# Side-chain changes in a minibinder against a DUF718 protein

A glutamate sits in a loop at one side of this binding site, offering a partner both its charge and its backbone. It belongs to the target, a DUF718 domain-containing protein from Pseudomonadota, whose site also takes in strand residues and a helical surface of mixed hydrophobic and charged side chains. The binder is an 84-residue miniprotein. All structures and outcomes here are computed predictions, plausible but untested by experiment.

Target sequence: MEFCNAVRAKVKEGCEEEYLEINKGFENLPGQKMSRLFKTGDRTYCYIGIWESEEAIAAQRDAMIANLDKMRHVLEELSPELGVTDPVSGTVVLDYDG

Starting binder sequence: SALTPEELVERFEALPGTFYWPDQPVTDEHVEIIEELDPPEVDELEEELQEALEEASSPSERADYRLALRIIRAYRRRRAAAAQ

A model of the two together, with the target as the first chain:
Amino acid sequence: MEFCNAVRAKVKEGCEEEYLEINKGFENLPGQKMSRLFKTGDRTYCYIGIWESEEAIAAQRDAMIANLDKMRHVLEELSPELGVTDPVSGTVVLDYDG
Amino acid sequence: SALTPEELVERFEALPGTFYWPDQPVTDEHVEIIEELDPPEVDELEEELQEALEEASSPSERADYRLALRIIRAYRRRRAAAAQ
């Protein structure tokens, strides 16, 4: 079963160019089938990834931590309870390509 | 005896609905685990977590201890609000 994760974030004022440059340096991780980063509003962005399975994304936690750590300094805190990112994830239950 | 940083992380990992993103939101279930402790035990745990974060050698350990510290801050905010 494919697995999807989505991560929303807000970039600090004046830091959008640096944020995008950092993200251009990231590559798809092992087991990741597709990813996109799209702009959702004023300094707000959403990342999505489709993975071969939940096990595949779980295996890449250290790599995802390292990637987030590289960009924490350009991210605005969303709230005390969220920190700098607003993640959601789950098993893909409908695949419209097929 | 008091909950160690490692035991706390194990408790968090056992919760249903685990997100694989390293910087997870604080949930009610996270705070409820902290609420099992007396206030002096929470103070001691926070100090131990700060030390563990400084000593952490892996990205996963750092992410876990950062989350635990955010959970304690949420616990303290809720406790302060209830005292008003």

That glutamate is target E81. The binder's loop from F19 to V26 runs across the site to meet it, while the binder's fourth helix reaches from target R61, D62 and I65 to target P80. Each trial is compared with the parent sequence, meaning the best design up to that point.

## Trial 1: A74V

Introducing A74V is predicted to raise binding to the target. On the binder's fourth helix, alanine makes no lasting contact, whereas valine rests against target P80 and E81. Binder R70 also settles against target P80 and G83, and binder R66 against target R72. The two extra methyl groups probably fill a gap beside the target loop. A74V is carried forward.

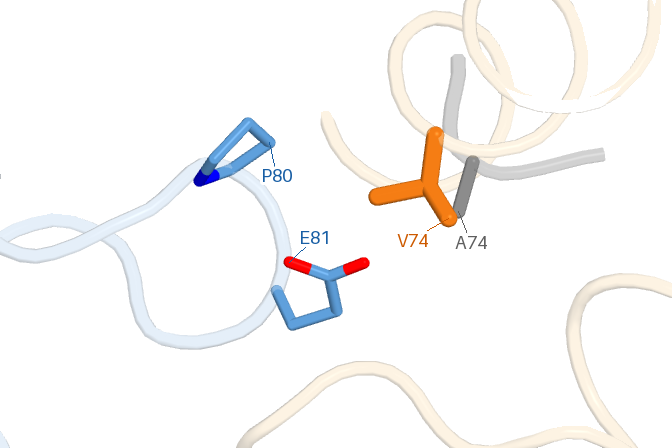
A74V beside target P80 and E81, with the old side chain in gray, the new one in orange and target residues in blue. Only one of the repeated predictions is pictured each time, with dashes for its possible hydrogen bonds; the text follows the consensus of the predictions, so the two can differ.

## Trial 2: P59Y

It seems that P59Y, when placed in the parent sequence, is inconsequential for predicted binding. Proline at the start of the fourth helix already touches target I65. Tyrosine keeps that contact and adds target A66, apparently too little to matter. The parent keeps its proline.

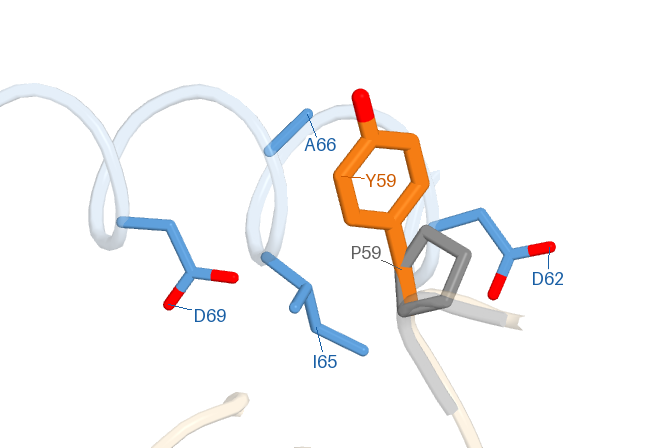
P59Y with target D62, I65, A66 and D69.

## Trial 3: R78A

With R78A, modelled affinity for the target will probably stay put. This fourth-helix arginine only grazes target E81, and alanine has no steady partner. Binder R77 leaves target P80 to form a salt bridge with E81, which may cover any small loss. The mutation is not kept.

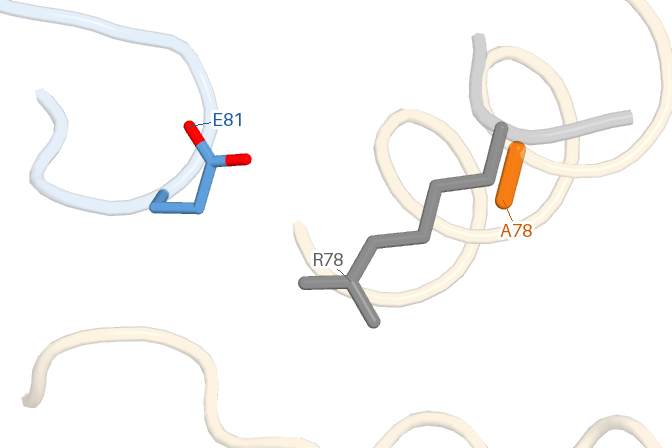
R78A near target E81.

## Trial 4: F19G/S58K

With F19G/S58K applied, binding is predicted to be enhanced. Neither loop position holds a steady target contact in the parent or the variant, so the contacts do not explain the gain. Glycine may let the binder loop relax, and lysine may suit an acidic target, but their effects cannot be separated. Both enter the parent sequence.

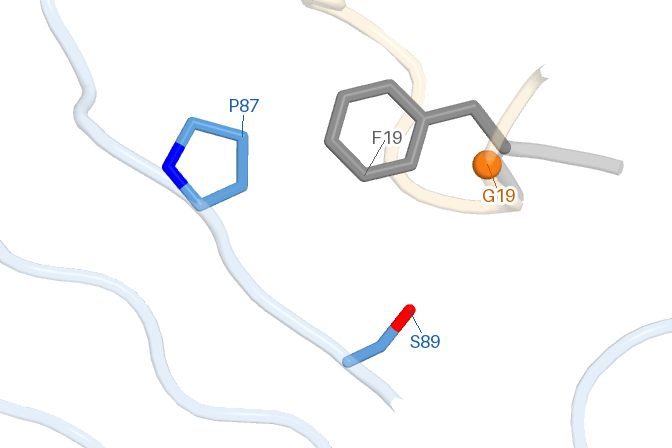
F19G with target P87 and S89.

## Trial 5: R70P

Introducing R70P is expected to lower binding sharply. Binder R70 hydrogen-bonds to the backbone of target E81 and lies against target L82 and G83. With proline, the binder cannot be placed reliably on the target. Proline cannot supply that hydrogen bond and, lacking an amide hydrogen, probably distorts the fourth helix as well. R70 stays.

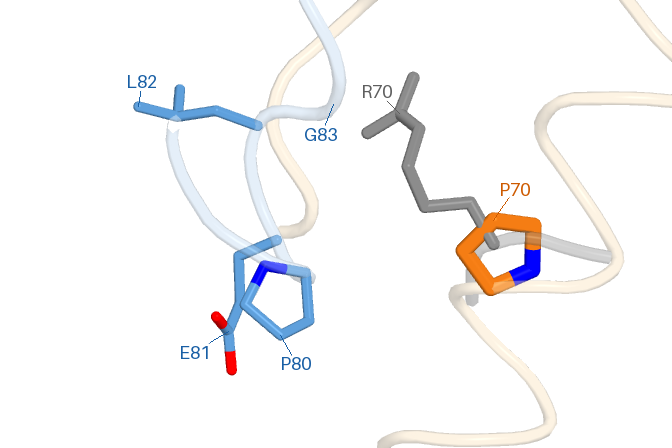
R70P with target P80, E81, L82 and G83.

## Trial 6: D23I

Placed in the parent sequence, D23I seems to make little difference to computed binding. The aspartate in the binder loop touches target L68 and pairs with target R72, while isoleucine keeps only the L68 contact. Nearby, binder W21 gains target F3, I57 and A58, and binder Y20 loses target F3 and E54. New hydrophobic packing may offset the lost polar bonds. The parent is unchanged.

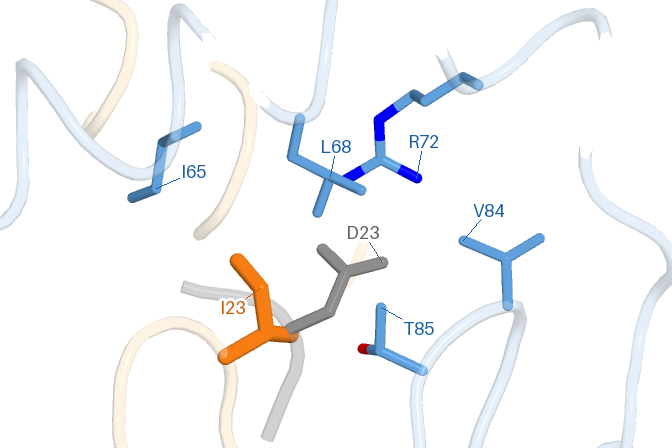
D23I with target I65, L68, R72, V84 and T85.

## Trial 7: W21H

In the case of W21H, predicted affinity holds roughly steady. The loop tryptophan lies among target V7, M64, L68, T85 and P87 and hydrogen-bonds to T85. Histidine retains only P87, although binder P22 picks up target L68. The large ring thus appears less important than its many neighbors suggest. W21 remains in the parent.

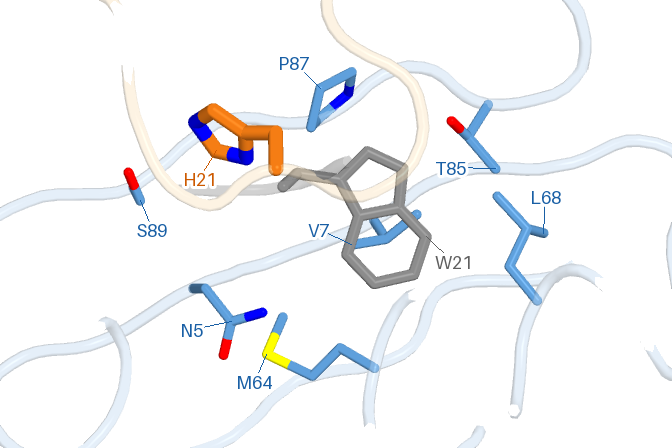
W21H among target N5, V7, M64, L68, T85, P87 and S89.

## Trial 8: D23E

With D23E applied, modelled binding is enhanced. Glutamate preserves the contact with target L68 and the salt bridge to target R72, despite approaching the like charge of target D69. The binder loop also shifts: its G19 backbone hydrogen-bonds to target S89, Y20 trades target F3 and E54 for P87, and W21 reaches target F3. The extra methylene may allow this rearrangement without sacrificing the salt bridge, which isoleucine cannot offer. D23E is carried forward.

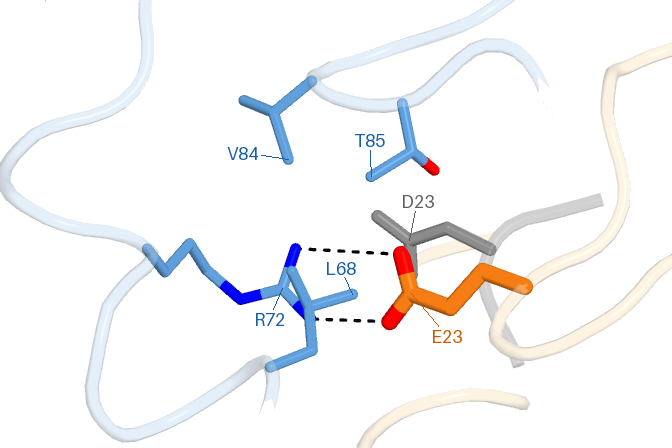
D23E with target L68, R72, V84 and T85.

## Trial 9: I71A

Introducing I71A is predicted to strengthen binding. Neither side chain at this fourth-helix position makes steady contact with the target, so the effect is presumably indirect. Binder R77 leaves target P80 and replaces binder R78 in a salt bridge with target E81. A smaller residue may let the helix settle differently, though that exchange alone does not explain the gain. I71A joins the parent sequence.

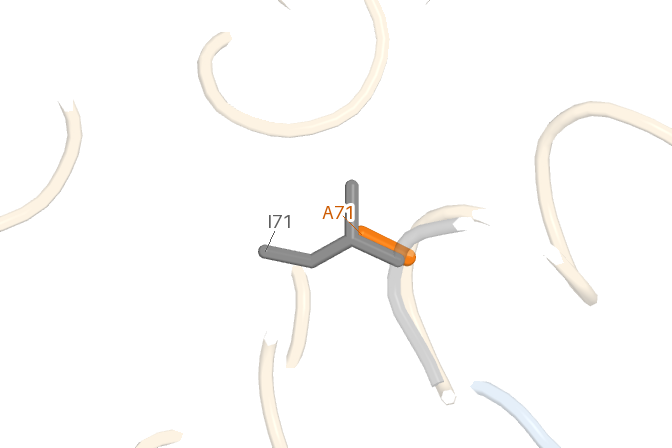
I71A, with no target residue close enough to be drawn.

## Trial 10: D64E

D64E appears neutral for predicted binding in the parent sequence. Both acids reach from the fourth helix to form a salt bridge with target R61, suggesting that this pairing tolerates either length. The parent keeps aspartate.

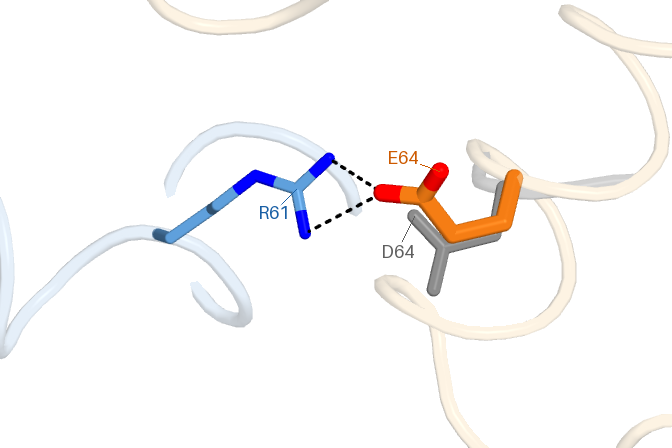
D64E with target R61.

## Trial 11: D64R/R70A

With D64R/R70A, affinity for the target is expected to decrease. The first mutation breaks the salt bridge to target R61 and replaces its partner with a like charge. The second removes the hydrogen bond to the target E81 backbone and the packing against target L82. Neither new residue finds a steady partner, and either loss could be responsible. Both mutations are dropped.

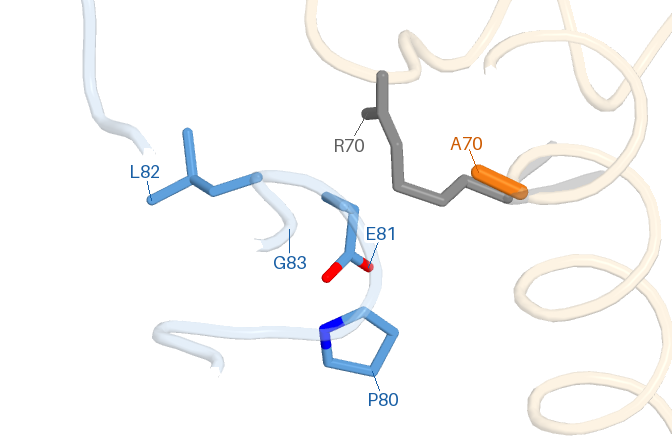
R70A with target P80, E81, L82 and G83.

## Trial 12: E23D

With E23D applied, computed binding is reduced. Aspartate still meets target L68 and R72, but neighboring binder P22 loses its contact with target V7. This reversal agrees with trial 8: the longer acid seems to hold the salt bridge while leaving the loop better seated. E23 stays.

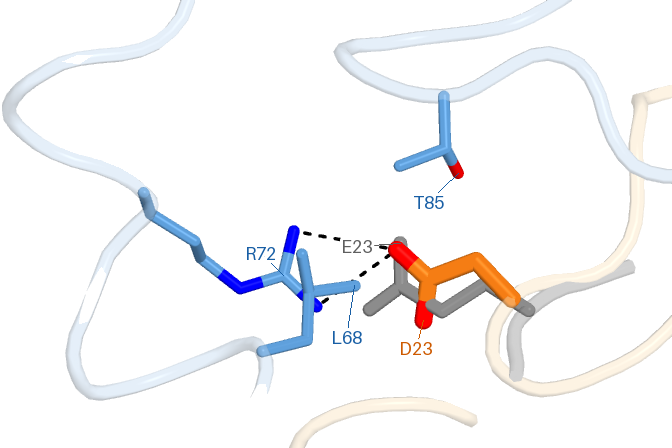
E23D with target L68, R72 and T85.

## Trial 13: W21F

Introducing W21F is predicted to leave binding intact. In this parent, tryptophan lies against target F3, I57, A58, R61 and M64. Phenylalanine instead sits by target P87, V88 and S89, while binder Y20 returns to target F3 and E54. The two aromatic positions seem able to share this surface in more than one way. The mutation is not adopted.

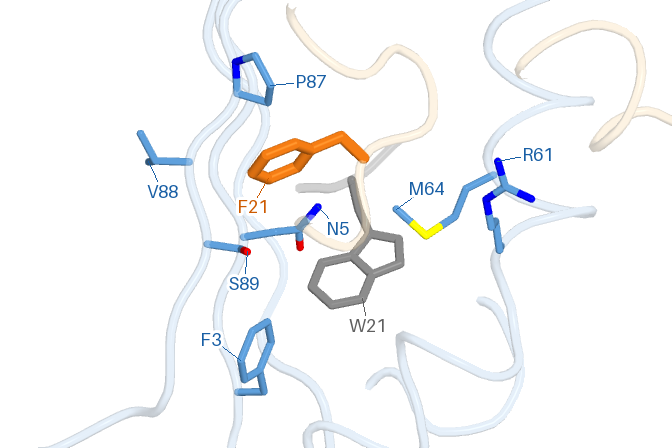
W21F with target F3, N5, R61, M64, P87, V88 and S89.

## Trial 14: Y20K

It seems that Y20K has little bearing on the parent's modelled binding. Tyrosine and lysine both lean on target P87, so the aliphatic part of lysine can probably stand in for the ring at this loop position. The parent retains Y20.

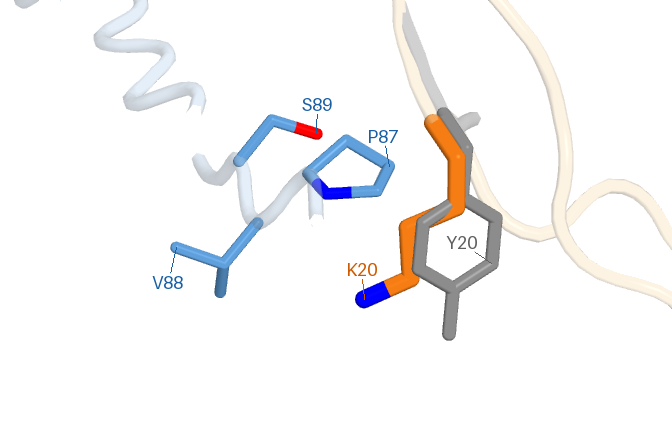
Y20K with target P87, V88 and S89.

## Trial 15: V26F

In the case of V26F, predicted affinity falls steeply. Valine rests against target E81, and the two residues share a main-chain hydrogen bond. Phenylalanine still touches E81, but that bond disappears, as do the contacts of binder P25 with target L82 and binder Y20 with target P87. The bulky ring probably pushes the two loops out of register, and new hydrogen bonds to target R61 and T85 do not make up for it. V26 stays.

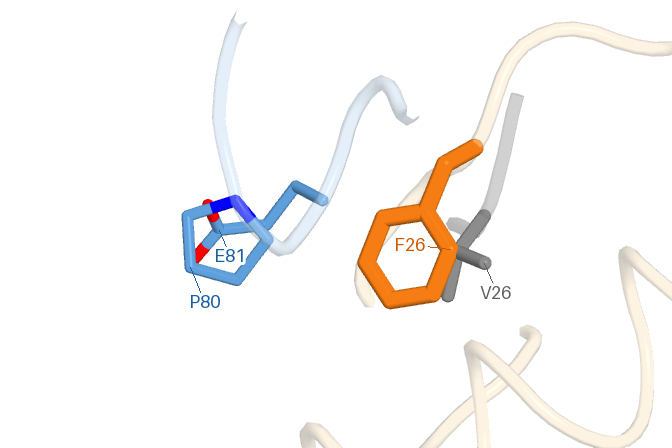
V26F with target P80 and E81.

## Trial 16: R66D

With R66D applied, binding is expected to be reduced. From the fourth helix, arginine forms a salt bridge with target D69 and lies against target R72 despite their shared charge. Aspartate holds neither contact, and binder R70 loses its packing against target L82. The short acid probably fails to reach R72 and is repelled by D69. The parent keeps R66.

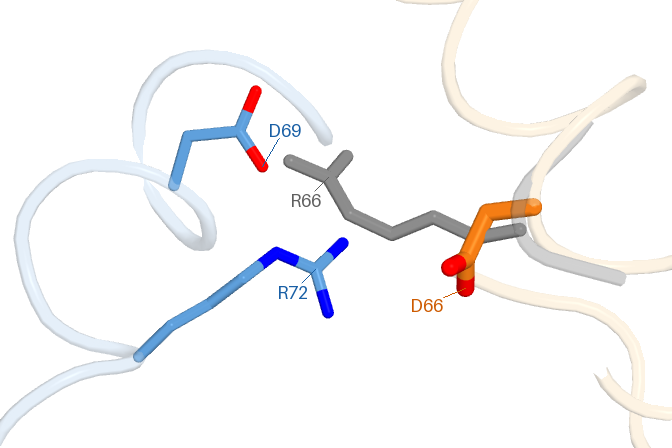
R66D with target D69 and R72.

## The final design and what the target wants

The best design in the series carries F19G/D23E/S58K/I71A/A74V. It ranks far above the starting sequence in predicted binding, and its interface is modelled with confidence.

Final binder sequence: SALTPEELVERFEALPGTGYWPEQPVTDEHVEIIEELDPPEVDELEEELQEALEEASKPSERADYRLALRAIRVYRRRRAAAAQ

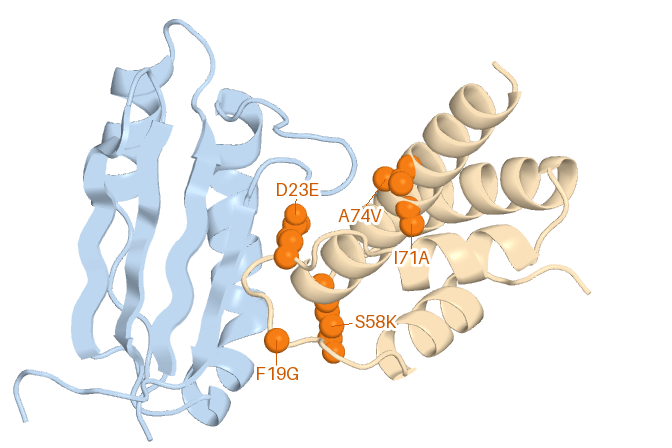
The final complex, with the target in pale blue, the binder in pale orange and the side chains that differ from the start as orange spheres.

The predictions favor a close fit to the target loop around E81. That means a compact valine at binder position 26, where the backbones pair, an arginine at 70 to hydrogen-bond to the E81 backbone, and valine over alanine at 74 to cover target P80. Alanine is preferred to isoleucine at binder position 71, and binder G19 and K58 are supported only as a pair.

Along the target's helical surface, the predictions favor complementary charges with enough reach. Binder position 23 does best with glutamate facing target R72, position 66 with arginine facing target D69, and position 64 accepts either acid facing target R61. Binder positions 20, 21, 59 and 78 tolerate the substitutions tried, even where contacts change considerably.

The changes to avoid in the binder, as modelled, are above all proline at 70 and a bulky ring at 26, followed by an acid at 66, shortening the glutamate at 23, and reversing the charge at 64 while removing the arginine at 70.